# Editing a minibinder against a small heat shock protein domain

The target was a eukaryotic protein containing a small heat shock protein (SHSP) domain.

Target sequence: MAATPADVVEYPVSYVFVVDMPRIRASEIKVQIENDNVLVVSGERKREKEEGAKYLSMERRTGKFLRRFALPENANVETVTAACQDGVLRVAVEKVRPPEPKTKTIKVKAR

Starting binder, 66 residues: QSEYERLRAGALRTIAEAEREAGRLSPEYREHLAVFVEMLAIAIEQRELTESAARNLSRNIERILQ

The target site combined strand residues, including Ser14, Val16, Thr81 to Gln85, Arg90, Ala92 and Glu94, with loop residues such as Tyr11, Pro12 and Val13. The binder faced it with helices 2 and 3.

Each trial edited the best binder so far, called the parent sequence. All structures and binding effects were computed, not measured.

## Trial 1: p.Glu31Leu and p.Leu57Lys

Binder Glu31, in helix 2, lay against target Tyr11, and binder Leu57, in helix 3, against target Thr81. With both edits made, binding was predicted to be far poorer.

The variant could not be placed reliably on the target. Burying a lysine's charge may have been costly, but either edit could have been responsible.

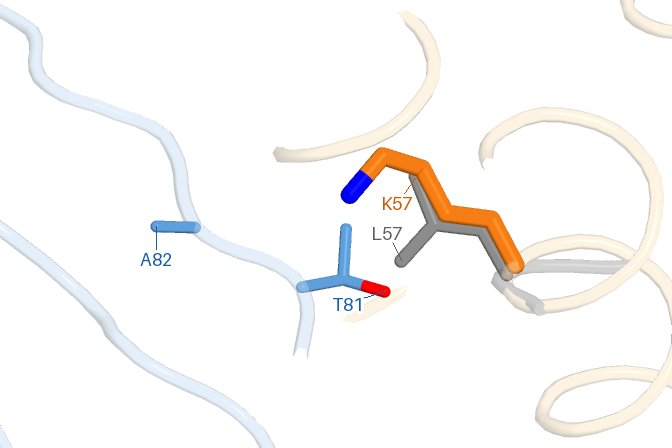
The p.Leu57Lys edit overlaid on the parent's pose near target Thr81 and Ala82, with the old side chain gray, the new one orange and target residues blue. Here and below, any dashes link polar atoms that lie close in one sampled model; only those that persist from model to model count as bonds in the text.

## Trial 2: p.Ser58Thr and p.Arg63Leu

In binder helix 3, Ser58 had no lasting target contact. Arg63 touched target Val13, formed a salt bridge with Glu94 and hydrogen-bonded to the Lys95 backbone, but also lay against the like-charged Arg97. Judged against the parent sequence, the pair conferred improved predicted binding, and both edits were carried forward.

Leu63 kept only the Val13 contact, and Thr58 made no steady contact. Binder Glu31 gained a hydrogen bond to target Tyr11, while binder His32 lost one to target Ser14. Relief of charge repulsion or an effect within the helix might have helped; this trial alone could not distinguish them.

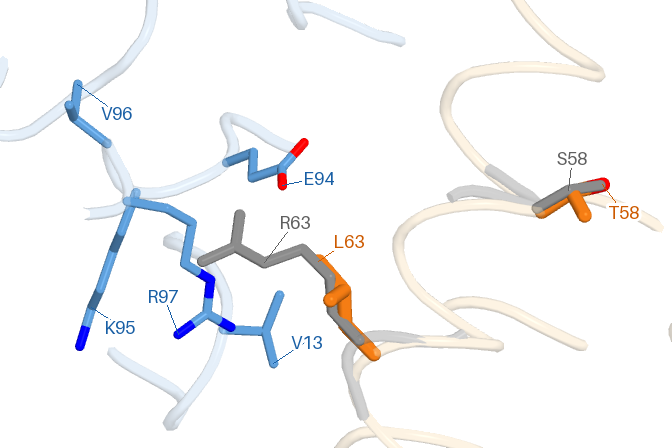
The p.Arg63Leu and p.Ser58Thr edits, with target Val13 and Glu94 to Arg97.

## Trial 3: p.Glu31Ile and p.Asn60Leu

Binder Glu31 touched and hydrogen-bonded to target Tyr11, while Asn60, in helix 3, only grazed target Val13, Ser14 and Glu94. Relative to the parent sequence, modelled affinity was greatly lowered.

No dependable binding arrangement emerged. Both edits removed hydrogen-bonding groups near polar target atoms, a plausible cost at either position.

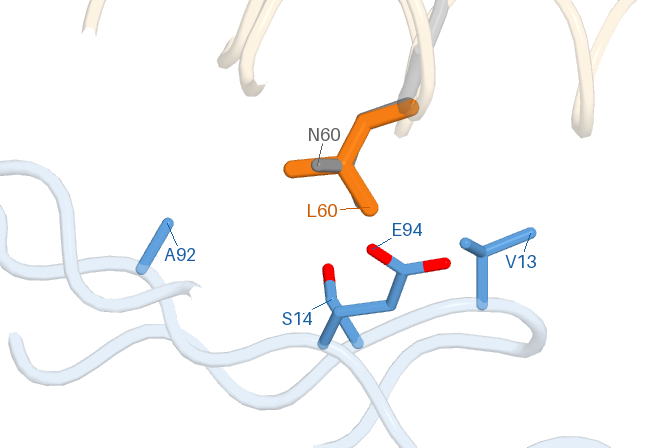
The p.Asn60Leu edit overlaid on the parent's pose, near target Val13, Ser14, Ala92 and Glu94.

## Trial 4: p.His32Phe and p.Ile64Tyr

Binder His32, in helix 2, nestled against target Tyr11, Pro12 and Val13 and hydrogen-bonded to the Val13 backbone. Ile64, in helix 3, touched the same valine. With these replacements, binding was expected to be much weaker.

The binder's placement became uncertain. Phenylalanine retained a ring but lacked histidine's hydrogen-bonding nitrogens, and tyrosine may have crowded the target loop.

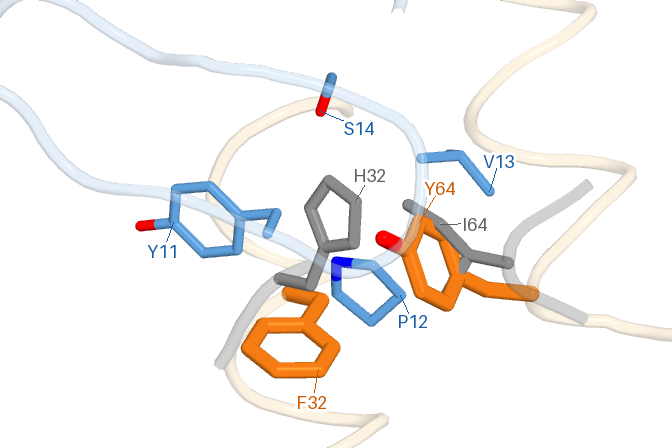
The p.His32Phe and p.Ile64Tyr edits beside target Tyr11 to Ser14.

## Trial 5: p.Asn56Tyr and p.Ile64Met

In binder helix 3, Asn56 touched target Thr79 and hydrogen-bonded to Thr81, while Ile64 rested on target Val13. Compared with the parent sequence, these edits conferred sharply diminished binding in the prediction.

No trustworthy complex resulted. Tyrosine may have been too bulky to reproduce asparagine's hydrogen bond, although the more flexible methionine could also have contributed.

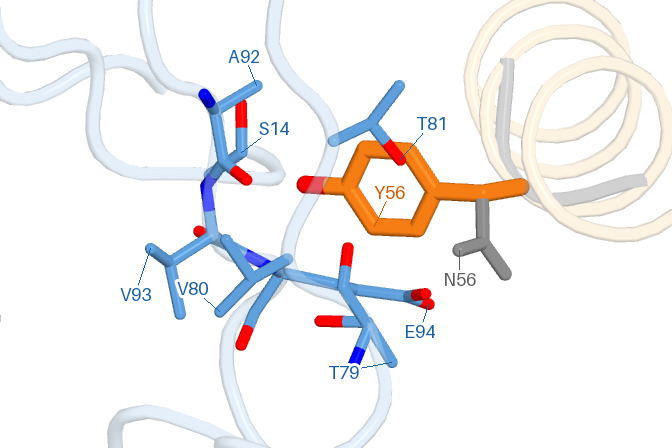
The p.Asn56Tyr edit overlaid on the parent's pose, near target Thr79 to Thr81 and Ala92 to Glu94.

## Trial 6: p.Leu12Glu and p.His32Ser

Binder Leu12, in helix 1, made no steady target contact, whereas His32 engaged the target loop from Tyr11 to Val13. Computed affinity fell far below that of the parent sequence.

The new contacts could not be established. Serine was probably too short to fill histidine's place, and a charge at position 12 may have disturbed the binder's own fold.

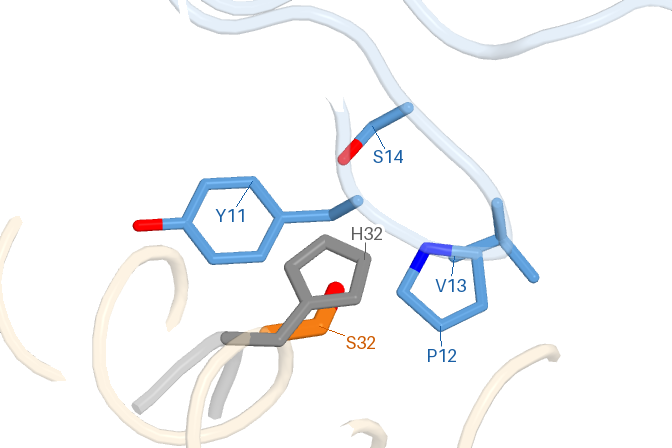
The p.His32Ser edit beside target Tyr11 to Ser14.

## Trial 7: p.Met39Val and p.Ile42Thr

In binder helix 2, Met39 reached across target Ala82, Ala83, Arg90 and Ala92, and Ile42 met target Ala83 and Gln85. With both edits made, predicted binding was far poorer.

The variant found no convincing position. Target alanines offer little protruding surface, so the smaller binder side chains may have left gaps over these strands.

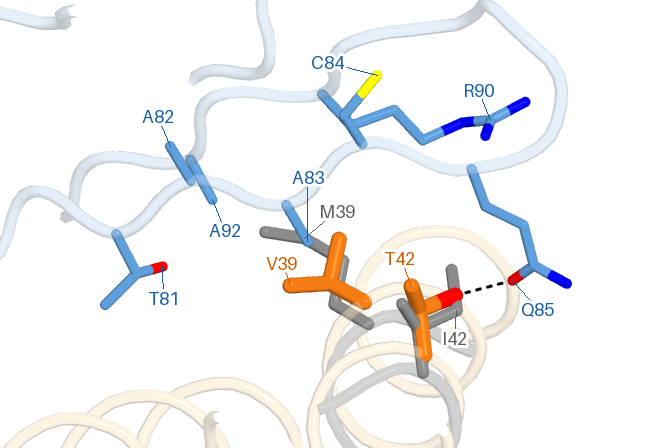
The p.Met39Val and p.Ile42Thr edits, with target Thr81 to Gln85, Arg90 and Ala92.

## Trial 8: p.Leu63Arg

Binder Leu63 touched only target Val13; this edit restored arginine while retaining Thr58. Judged against the parent sequence, it conferred essentially no change in predicted binding, and Leu63 stayed.

Arginine kept the Val13 contact and recovered its bonds to target Glu94 and the Lys95 backbone, again near Arg97. Binder His32 regained its hydrogen bond to target Ser14. Repulsion and the cost of shedding water may have offset these gains. The tie suggested that p.Ser58Thr accounted for much of the improvement in trial 2, though no direct contact explained it.

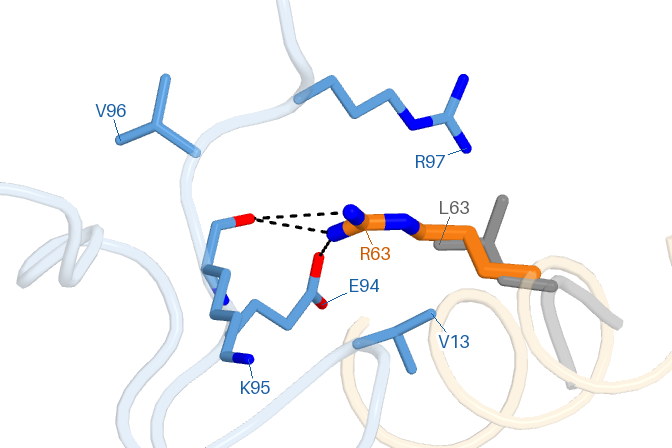
The p.Leu63Arg edit near target Val13 and Glu94 to Arg97.

## Trial 9: p.Glu31Met and p.Met39Tyr

Binder Glu31 hydrogen-bonded to target Tyr11, and binder Met39 covered the target's alanine-rich strand patch. Relative to the parent sequence, expected affinity was steeply lowered.

The bound arrangement was unresolved. A rigid ring may have fitted poorly where methionine could bend, but the loss of Glu31 confounded that reading.

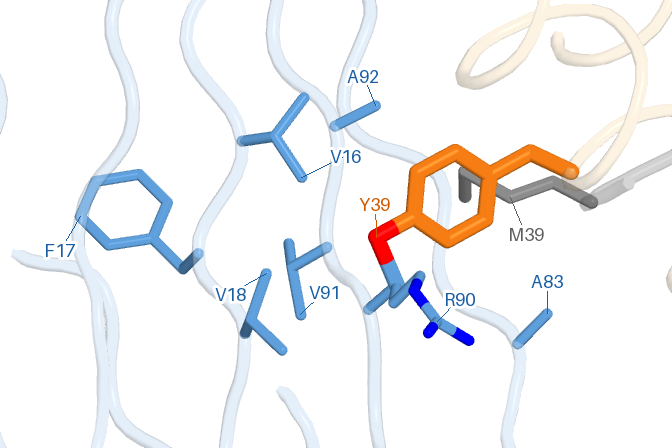
The p.Met39Tyr edit among target residues including Val16, Ala83, Arg90 and Ala92.

## Trial 10: p.Glu31Phe

Binder Glu31, with its packing and hydrogen bond to target Tyr11, was edited alone. With phenylalanine there, binding was predicted to be much poorer.

No reliable complex showed the two rings stacking. Together with the earlier leucine, isoleucine and methionine variants, this suggested that the position preferred a polar or charged side chain to a hydrophobic one.

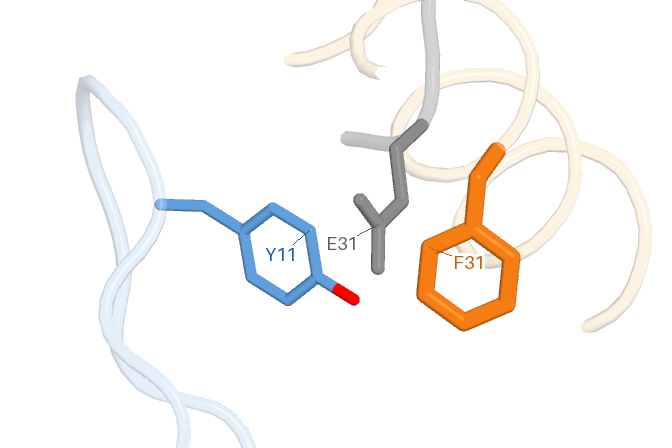
The p.Glu31Phe edit beside target Tyr11.

## Trial 11: p.Phe36Met

Binder Phe36, in helix 2, rested on target Ser14, Val16 and Ala92. Judged against the parent sequence, the edit conferred greatly improved predicted binding and was carried forward.

Met36 touched only Ala92, but hydrogen bonds appeared elsewhere: from binder His32 and Asn60 to target Ser14, and from binder Glu45 to target Gln85. The slimmer, flexible side chain probably let the helices settle against the strands, giving up contacts of its own while its neighbours gained.

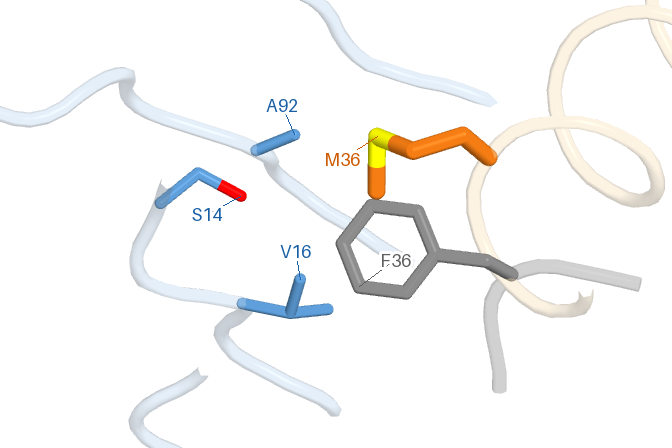
The p.Phe36Met edit near target Ser14, Val16 and Ala92.

## Trial 12: p.Glu31Pro and p.Gln66Phe

Binder Glu31 now simply leaned on target Tyr11, and Gln66, in the binder's terminal loop, brushed target Arg97. Relative to the new parent sequence, computed affinity was greatly lowered.

Pro31 scarcely reached Tyr11, and Phe66 had no lasting contact. Binder Met36 lost target Ala92, and binder Asn60 switched its hydrogen bond from target Ser14 to Glu94. Proline, lacking a backbone amide hydrogen, may have distorted helix 2, though its effect was not isolated.

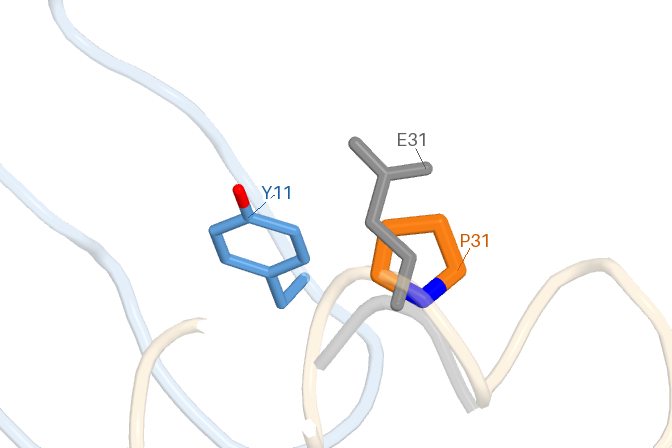
The p.Glu31Pro edit beside target Tyr11.

## Trial 13: p.Ile64Glu

Binder Ile64 made a hydrophobic contact with target Val13. With glutamate in its place, binding was expected to be far weaker.

The variant could not be positioned with confidence. A carboxylate beside valine would probably lose water without gaining a polar partner.

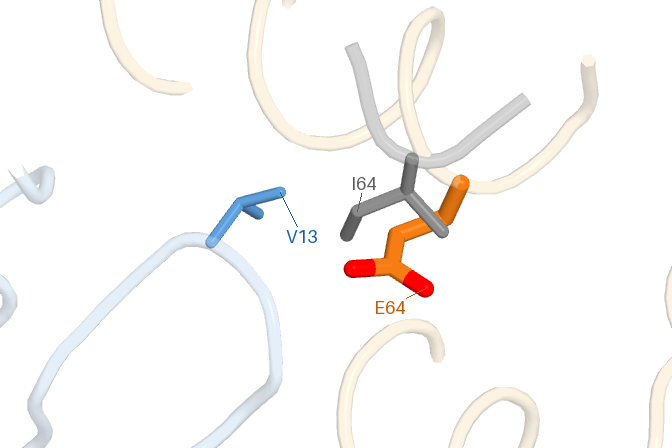
The p.Ile64Glu edit beside target Val13.

## Trial 14: p.Tyr29His and p.Ile64His

Binder Tyr29, in helix 2, lay on target Pro12, and binder Ile64 on target Val13. Against the parent sequence, the histidines conferred greatly diminished modelled binding.

No clear binding mode emerged. Either edit may have weakened nonpolar packing on the loop. The tyrosine, methionine, glutamate and histidine variants were all consistent with position 64 favoring a compact, branched hydrophobe, although only glutamate was tested alone.

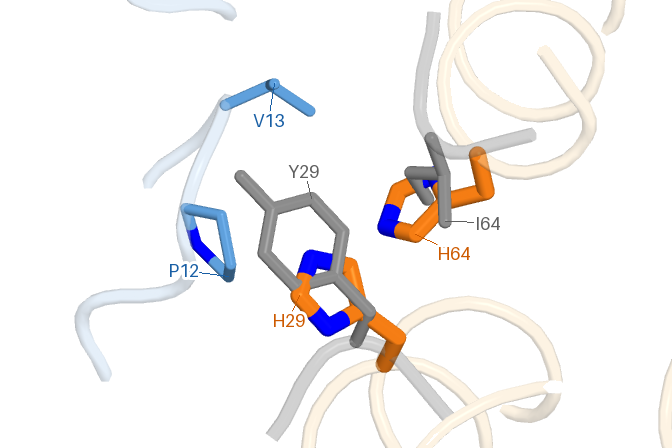
The p.Tyr29His and p.Ile64His edits beside target Pro12 and Val13.

## Trial 15: p.Glu28Asn and p.Asn56Ser

Binder Glu28, in helix 2, touched target Pro12; binder Asn56 touched target Thr79 and hydrogen-bonded to Thr81. Relative to the parent sequence, predicted affinity was lowered.

Asn28 still met Pro12, while Ser56 bonded to the Thr79 backbone and merely touched Thr81. Binder Arg59 gained packing against target Glu94, but binder Asn60 lost its bond to target Ser14. The rearranged hydrogen bonds may have been less favorable, though the charge lost at position 28 could also have mattered.

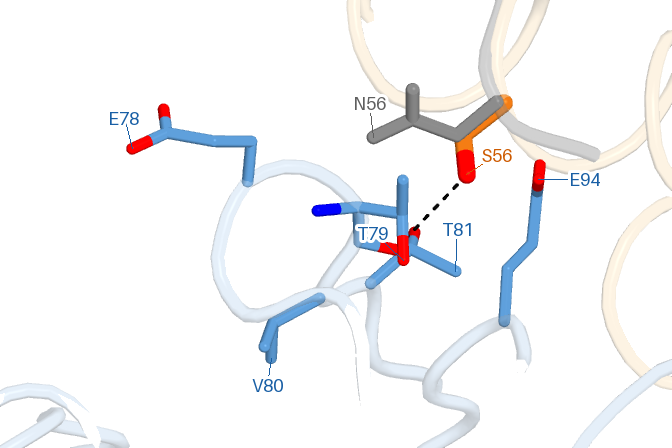
The p.Asn56Ser edit near target Glu78 to Thr81 and Glu94.

## Trial 16: p.His32Trp

Binder His32 contacted target Tyr11 through Ser14, hydrogen-bonding to Ser14 and the Val13 backbone. With tryptophan there, binding was predicted to be far poorer.

The complex was too uncertain to reveal new contacts. Like phenylalanine and serine, tryptophan probably could not match histidine's combination of size and hydrogen-bond geometry.

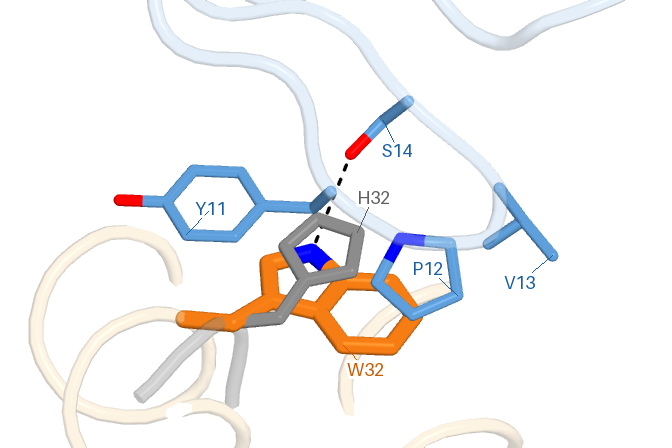
The p.His32Trp edit beside target Tyr11 to Ser14.

## The final design and what the target wanted

The best design came from trial 11 and carried p.Phe36Met, p.Ser58Thr and p.Arg63Leu. Its predicted binding was far better than that of the starting binder, and its interface was modelled with confidence.

Final sequence: QSEYERLRAGALRTIAEAEREAGRLSPEYREHLAVMVEMLAIAIEQRELTESAARNLTRNIELILQ

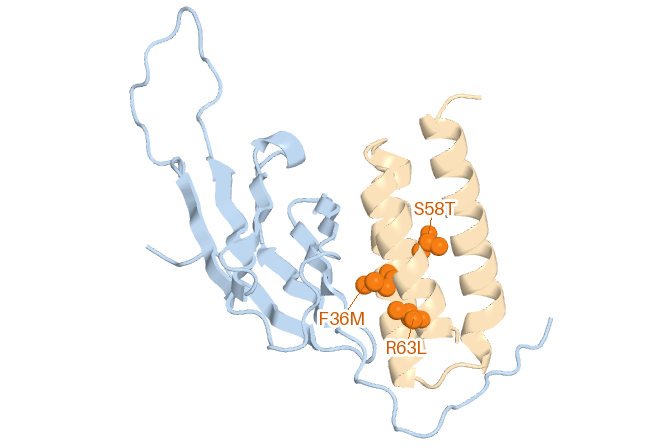
The final complex, with the target pale blue, the binder pale orange and side chains differing from the start as orange spheres.

At the target's Tyr11 to Val13 loop, the predictions favored binder His32 for compact packing with hydrogen bonds, polar Glu31 and branched, hydrophobic Ile64, each supported by a single edit. Binder Glu28 and Tyr29 covered target Pro12.

Over the strands, they favored flexible methionine over phenylalanine at binder position 36. Paired edits gave less direct support for hydrophobic Met39, Ile42 and Leu57 and hydrogen-bonding Asn56 and Asn60. Binder Glu38 and Arg59 formed salt bridges with target Arg90 and Glu94, respectively, but were never edited. Binder position 63 accepted leucine or arginine, and Thr58 seemed to help indirectly.

The predictions argued against hydrophobic residues or proline at binder position 31, replacing His32, a charge at 64, and, more tentatively, shrinking the side chains over the target's alanine patch. Overall, they favored modestly sized hydrophobic side chains flanked by well-placed hydrogen bonds over added aromatic bulk.